Student: What are we starting from, and how does it sit on the target?

Tutor: The target is WtpC, the ATP-binding protein of a molybdate/tungstate importer from Methanomicrobiales, and the binder is an 84-residue minibinder. All structures and outcomes here are computed predictions, plausible but not checked by experiment.

Target: MFKFAASKQLRDFTLDLSIQVADEEIMVLMGGNGAGKTTVLRLTAGLLTPDCGTIETGKKILYHHHSKINCPVQDRNIGYVFQNAAVFPHMTVYDNVAFGLRARGVDSQTLANRTDEWLERLAISDLATVRAGHLSGGQKQRVALARAMATEPDLLMLDEPFTALDQKNQIAVREWICLCVREQKIPCLLVTHNPADAEAVGDRICVIDRGHVLEDSSSFLRS

Starting binder: DEDEQKEMNEILKELLEILDEIVETADDPEFLEVLFLFKPPIRYLLGNPNDDEEFNAFRKDVIFDLPEFIGEFERSNGDDDDDD

Here is the predicted structure of the unmutated complex.
């Protein structure tokens, strides 16, 4: 349901590639440093604008050059988990997870119900009143994922979600990502440099070099 | 309160100008990812005339947390001691 077919002139090369990710599918983007992996995420989020092409989810056209569609970032309905698992350190866990719902003006009952639901799904309800700045790295990762999912996004994107986690937390985060993708029935695009993590979590692995797709294959290790 | 909302909106406008300056001068793509968390909500709040207590509480939350993120990224960008 996610389709990306766009180009962007970068300093050292032109990114020009096409990928599709089905609902409930996790596609892992791999490649060397500067290959364009994070640029695909930024173009999809609207933090950068393509030079040409089309980007869409199953619900919405995010960018279309010829129709002059360039959806604002706040209207793209994307869950985006950044590499550092940034949390709002002075807000509680509850307020972190509810953040996007508040920004949308969702009524108090719906906000509470959805926030509580995601706190429970990611096993952080006991932390609801704790200031997020006091959490461990693994706990911050769960809060960031819950926050991204609370708005019921049409696409989940993760940038290096396993970095700086020990092996037990990496396994737990992998399971939580799979849970989110399966329960919300959405496509997922995940950037990692680690082949072992890619093989463990990805349904498909897409290798990118200098802004072009080299390989796009199903992960047979997960079957 | 209308006066409280005006004061907070003035602060949010200043913070948005700071974010726009940082984006304009930064070459660090990772910094753009953090702006994803704050710039759209600030623009939403500034464009929304709603002044009820829940919206004003949300304005306060953004105002308290955003300078912490900006401070961390300014220290990162201006001090690169860990390359060695």
């Amino acid at each position: 349901m996610f389709k990306f077919a766009a180009s962007k002139q970068l300093r050292d090369f032109t990114l020009d590639l096409s990928i599709q990710v089905a609902d409930e599918e996790i596609m892992v983007l791999m490649g060397g440093n500067g290959a364009g992996k994070t640029t695909v995420l930024r173009l999809t989020a609207g933090l950068l604008t393509p030079d040409c092409g089309t980007i869409e989810t199953g619900k919405k056209i995010l960018y279309h050059h010829h129709s002059k569609i360039n959806c604002p970032v706040q209207d793209r309905n994307i869950g985006y988990v950044f590499q550092n698992a940034a949390v709002f350190p002075h807000m509680t866990v509850y307020d972190n997870v509810a953040f996007g719902l508040r920004a949308r003006g969702v009524d108090s009952q719906t906000l509470a119900n959805r926030t509580d639901e995601w706190l429970e799904r990611l096993a952080i309800s006991d932390l609801a009143t704790v200031r997020a700045g006091h959490l461990s790295g693994g706990q911050k990762q769960r809060v960031a994922l819950a926050r991204a999912m609370a708005t019921e996004p049409d696409l989940l994107m993760l940038d290096e979600p396993f970095t700086a986690l020990d092996q037990k937390n990496q396994i737990a985060v992998r399971e939580w990502i799979c849970l989110c993708v399966r329960e919300q029935k959405i496509p997922c695009l995940l950037v990692t440099h680690n082949p072992a993590d890619a093989e463990a979590v990805g349904d498909r692995i897409c290798v990118i070099d200098r802004g072009h797709v080299l390989e796009d294959s199903s992960s047979f290790l997960r079957s | 309160d209308e006066d409280e909302q005006k004061e907070m909106n003035e602060i949010l406008k200043e913070l948005l100008e700071i974010l726009d300056e940082i984006v304009e001068t930064a070459d660090d793509p990772e910094f753009l990812e953090v702006l994803f968390l704050f710039k759209p909500p600030i623009r939403y709040l500034l464009g929304n005339p709603n002044d009820d207590e829940e919206f004003n509480a949300f304005r306060k939350d953004v105002i308290f947390d955003l300078p912490e993120f900006i401070g961390e990224f300014e220290r990162s960008n201006g001090d690169d001691d860990d390359d060695d």

The binder's second and third helices form the interface. From the second, Phe36 rests against target Ala45, Leu47, Val73, Tyr80 and Phe82, while Leu37 and Phe38 meet target Phe88. From the third, Phe58 covers target Phe99, Arg102 and Ala103, and Asp65 hydrogen-bonds to target His90.

Student: What happens with L37V and E54K?

Tutor: Predicted affinity is lower than for the start. Binder Leu37 loses reach toward target Phe88, and Glu54, which hydrogen-bonds to target Ser108, reverses its charge. Either could matter, but the variant has no reliable pose to inspect.

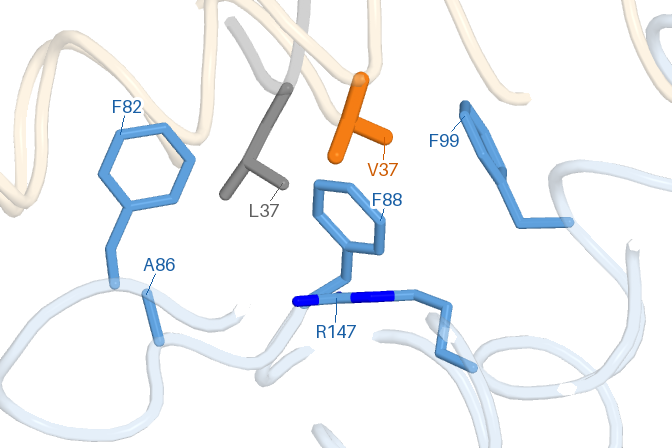
L37V beside target Phe88, Phe99 and Arg147, with the old side chain gray, the new one orange and target residues blue. In every panel, a dashed line is a polar contact in that particular model; the description keeps to bonds found in a majority of the models.

Student: And E30Q, E33R and F38M?

Tutor: That variant is expected to be a weaker binder, and its placement is uncertain. Binder Glu30 has no steady contact to lose, but Glu33 lies against target Phe82 and Phe38 against target Phe88. Reversing a charge or giving up a ring may disturb that aromatic patch.

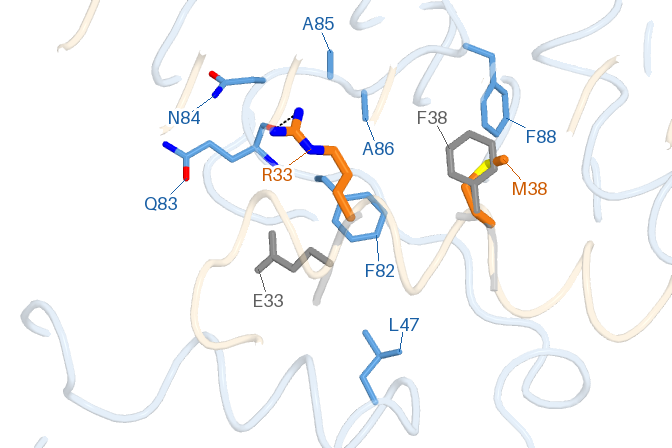
E33R and F38M near target Phe82, Ala86 and Phe88.

Student: How about E33A, E54R and F58Y?

Tutor: The predicted effect is negative. Alanine shortens the binder side chain facing target Phe82, arginine replaces the partner of target Ser108, and tyrosine adds a hydroxyl to the ring by target Phe99. Without a dependable pose, I can't separate their effects.

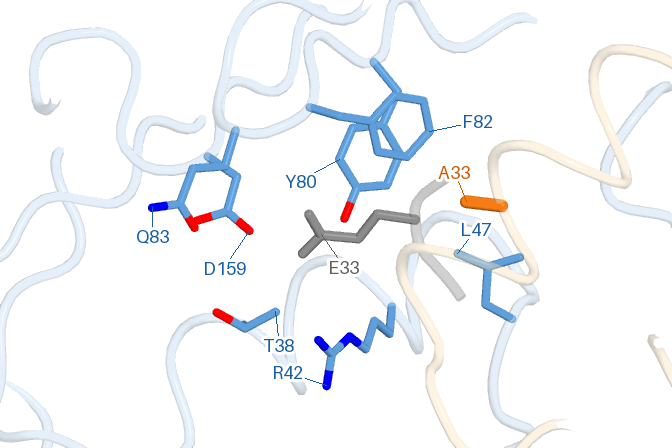
E33A near target Arg42, Tyr80 and Phe82.

Student: What do F36E, L37T and F58H do?

Tutor: They are predicted to be damaging, and no clear binding position emerges. All three make hydrophobic interface residues of the binder more polar. Glu36 would bring a charge among target Leu47, Tyr80 and Phe82, where shedding its water is probably costly.

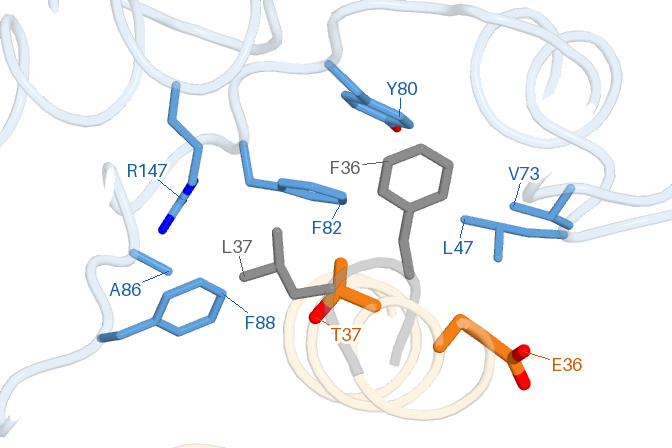
F36E and L37T, overlaid on the earlier pose, with target Leu47, Tyr80, Phe82 and Phe88.

Student: What about E33V, E68D and F69D?

Tutor: This is a poorer predicted binder, with no trustworthy pose. Besides the change facing target Phe82, binder Glu68 is shortened beside target His90, and Phe69 gives up the ring lying along target Ala86 to Pro89. Aspartate likely suits that nonpolar stretch badly, and it also forms helices less readily.

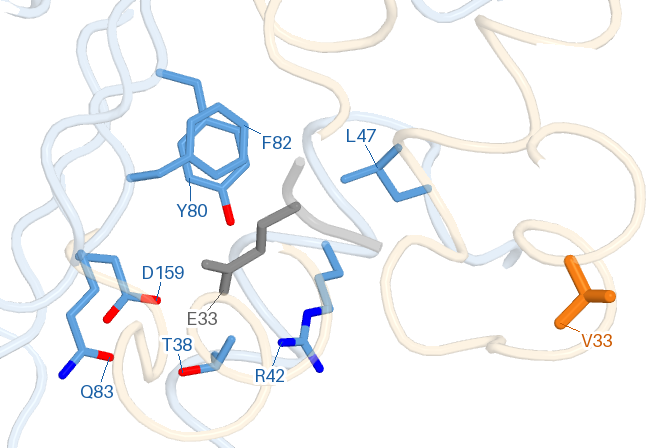
E33V, overlaid on the earlier pose, with target Arg42, Tyr80 and Phe82.

Student: And F58L with D65P?

Tutor: Again, predicted affinity is lower and the docking is unresolved. Leucine offers target Phe99 less surface than binder Phe58 does. Proline can't make Asp65's hydrogen bonds to target His90 and, lacking a backbone NH, may distort the third helix.

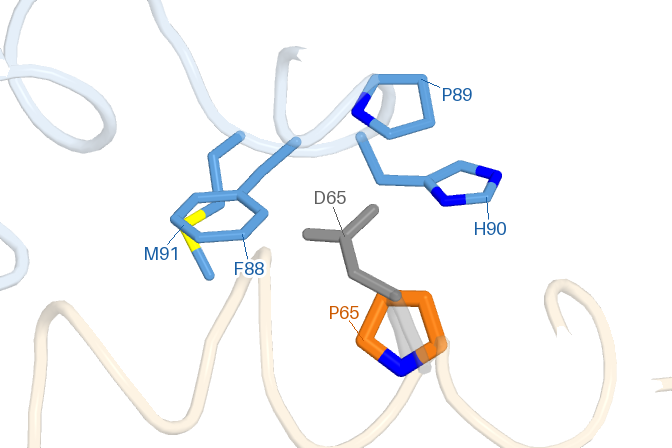
D65P, overlaid on the earlier pose, with target Phe88, His90 and Met91.

Student: What comes of P29G and Y44F?

Tutor: They are predicted to be tolerated, with essentially no change, so the start remains the running best. Binder Gly29 only grazes target Arg42, which the proline rested against, but the backbone of binder Asp28 now hydrogen-bonds to it. Phe44 keeps target Ala103 and trades Arg104 for Gly105, while binder Phe69 leaves target Pro89. Gains and losses may cancel.

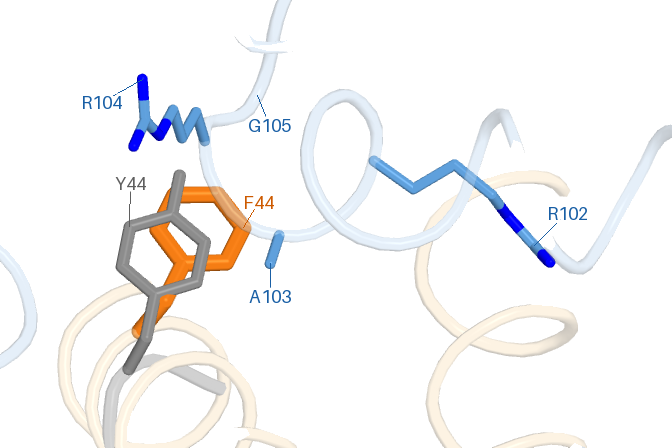
Y44F beside target Ala103, Arg104 and Gly105.

Student: How do E33D, F64W and E68L fare?

Tutor: The variant is expected to be a weaker binder. Aspartate keeps binder Glu33's charge with less reach toward target Phe82. Binder Phe64, which just brushes target His90, grows bulkier, and Glu68 loses its charge beside that histidine. The pose is too uncertain to show which matters.

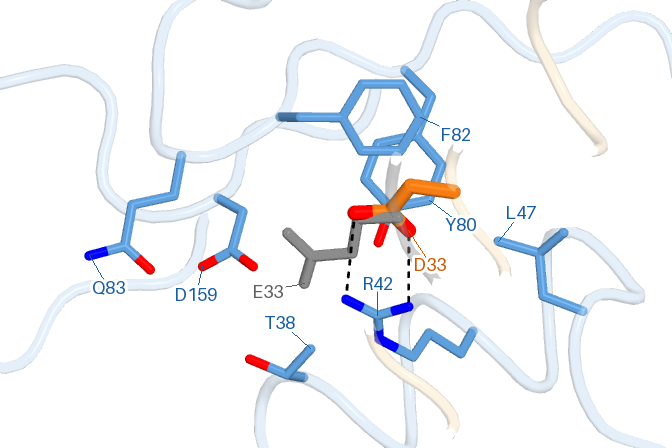
E33D near target Arg42, Tyr80 and Phe82.

Student: And F36I with D65N?

Tutor: Their predicted effect is negative, with no settled pose. Isoleucine branches close to the backbone and may fit awkwardly where binder Phe36 meets target Leu47 and Tyr80. Asparagine removes Asp65's charge beside target His90, though it can still hydrogen-bond.

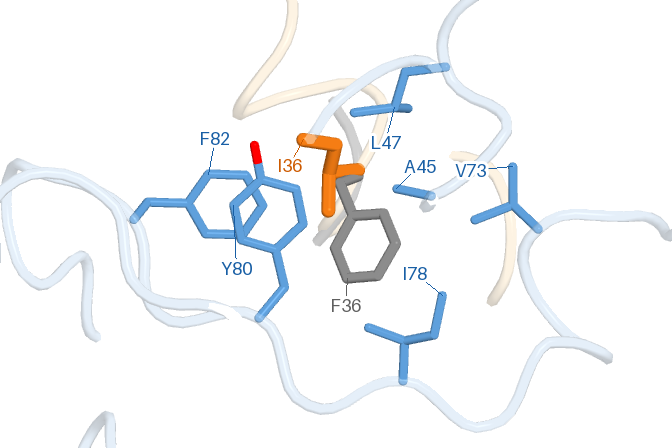
F36I, overlaid on the earlier pose, with target Leu47, Val73, Tyr80 and Phe82.

Student: What about F36L, R43H and P67K?

Tutor: This is a better predicted binder and becomes the running best. Binder Leu36 keeps target Leu47, Tyr80 and Phe82 but lets go of Ala45 and Val73. His43 reaches target Gln74, where the arginine had no steady partner, and binder Tyr44 hydrogen-bonds to Gln74's backbone. Binder Phe55 picks up target Arg102, while Asp61 loses both its salt bridge to that arginine and its unfavorable closeness to target Asp95.

Lys67 makes no steady contact, but removing a proline may stabilize the third helix. No single mutation can take the credit.

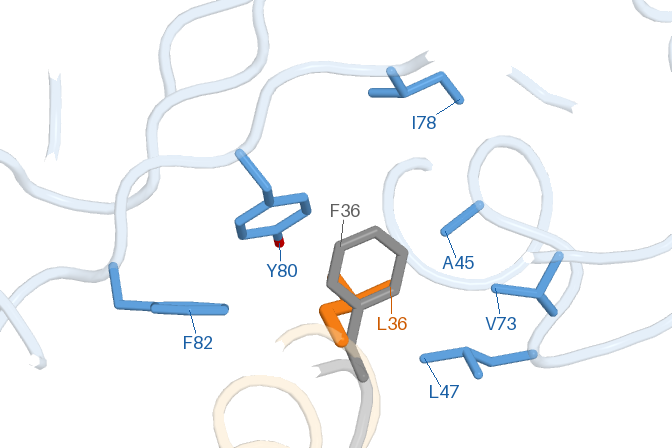
F36L among target Leu47, Tyr80 and Phe82.

Student: On that background, what do E33L, P40Y and F64Y do?

Tutor: Predicted affinity is far lower, and no convincing pose remains. Binder Pro40 sits against target Val73 and Gln74, where tyrosine may be too large. The variant also removes Glu33's charge by target Phe82 and adds a hydroxyl by target His90, so the cause stays open.

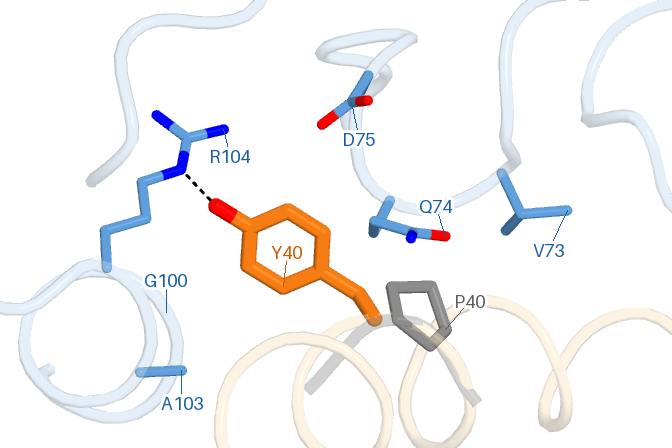
P40Y near target Val73, Gln74 and Arg104.

Student: And P41A with D65G?

Tutor: That variant is expected to be a much stronger binder, and it is the new running best. Binder Ala41 keeps the proline's contact with target Phe99, while Gly65 gives up Asp65's contacts with target Phe88 and His90. The pose shifts: binder Pro29 and Glu30 meet target Phe82, Glu33 moves from Phe82 to Tyr80, and Leu36 leaves Leu47 and Phe82.

Alanine may relax the second helix, or losing the aspartate may let the binder settle differently. Both are inferences.

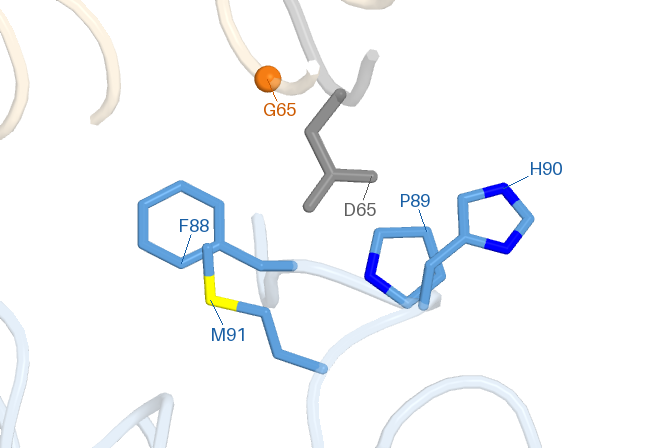
D65G beside target Phe88, His90 and Met91.

Student: What happens with L32K and V34R?

Tutor: They are predicted to be severely damaging, leaving the placement in doubt. Binder Leu32 nestles against target Arg42, Leu47 and Tyr80, so lysine would bring positive charge into a largely hydrophobic site beside an arginine. Val34 only skims target Ala86, but a long, charged replacement could also interfere.

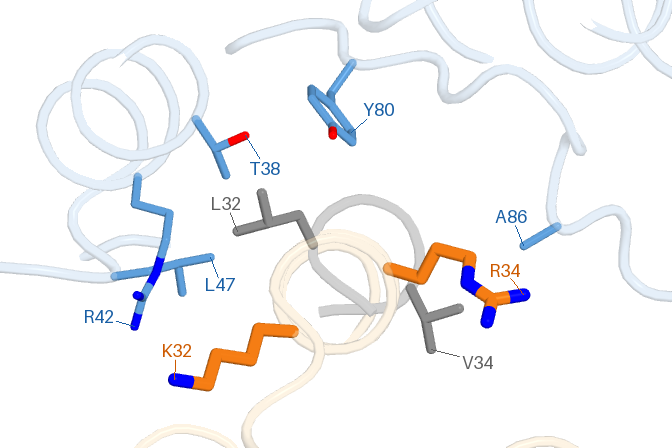
L32K and V34R, overlaid on the earlier pose, with target Arg42, Leu47, Tyr80 and Ala86.

Student: How about A26H, L32M and Y44F?

Tutor: The combination is predicted to be advantageous and becomes the running best. Binder Met32 retains leucine's partners and adds target Leu41, perhaps because its flexible chain reaches deeper. Binder Glu33 also gains target Ala86. His26, in a loop, only grazes target Arg42, as alanine did, and Phe44 keeps tyrosine's contacts with target Ala103, Arg104 and Gly105. Methionine is a plausible contributor, but its effect isn't isolated.

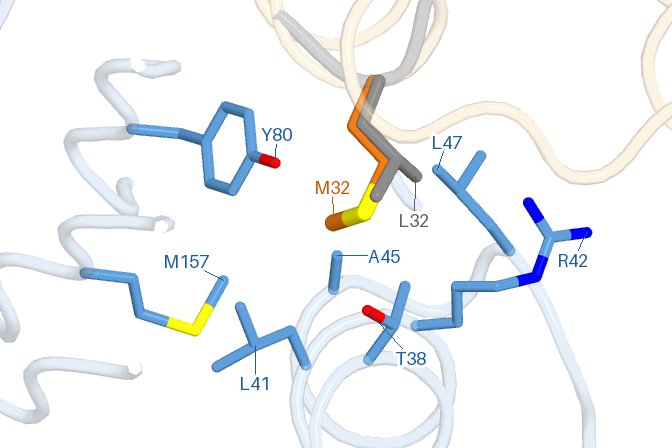
L32M among target Leu41, Arg42, Leu47 and Tyr80.

Student: And V23M with F38L?

Tutor: That is a poorer predicted binder. Met23, in the binder's first helix, firms up a faint contact with target Leu47. Leu38 keeps target Phe88 but loses Phe99, suggesting that the ring's span is worth more than the added contact.

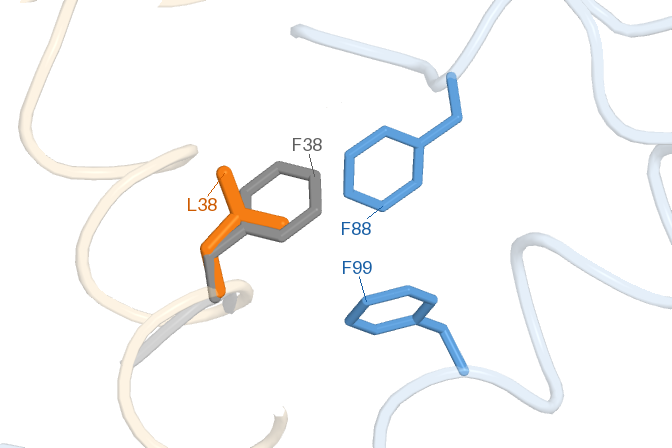
F38L beside target Phe88 and Phe99.

Student: Which design is best overall?

Tutor: The one carrying A26H, L32M, F36L, P41A, R43H, Y44F, D65G and P67K. Its predicted affinity is far higher than the start's, and its interface is modelled with confidence.

Final binder: DEDEQKEMNEILKELLEILDEIVETHDDPEFMEVLLLFKPAIHFLLGNPNDDEEFNAFRKDVIFGLKEFIGEFERSNGDDDDDD

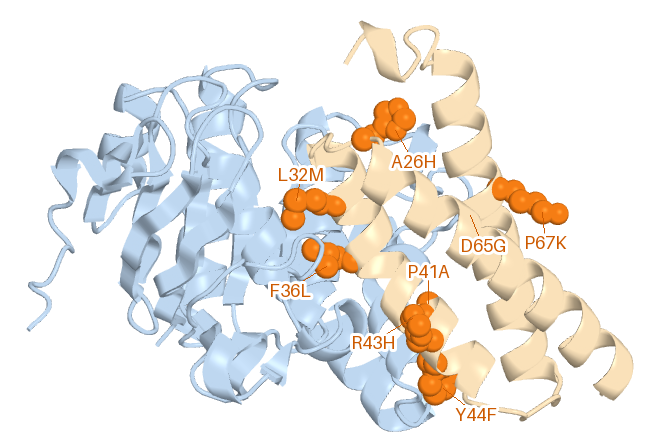
The final complex, with the target pale blue, the binder pale orange and side chains that differ from the start as orange spheres.

Student: So what does this target want from a binder?

Tutor: The predictions favor hydrophobic side chains on two patches. Binder Met32 and Leu36 cover the one around target Leu41, Ala45, Leu47 and Tyr80. Leu37, Phe38, Ala41, Phe58 and Val62 cover the one around target Phe88 and Phe99, with phenylalanine preferred at 38 and 58.

Polar partners complete the final interface: binder Glu33 forms a salt bridge with target Arg147, Asp61 regains its bridge with Arg102, and His43 hydrogen-bonds to Gln74. Every variant replacing Glu33 is predicted to be weaker, though each carries other mutations.

The predictions also favor the combinations that remove binder prolines 41 and 67 and leave glycine at 65. They argue against charge at binder positions 32 and 36, bulk at 40 and a new proline in the third helix. Because the mutations come in groups, each preference at a single position remains an inference.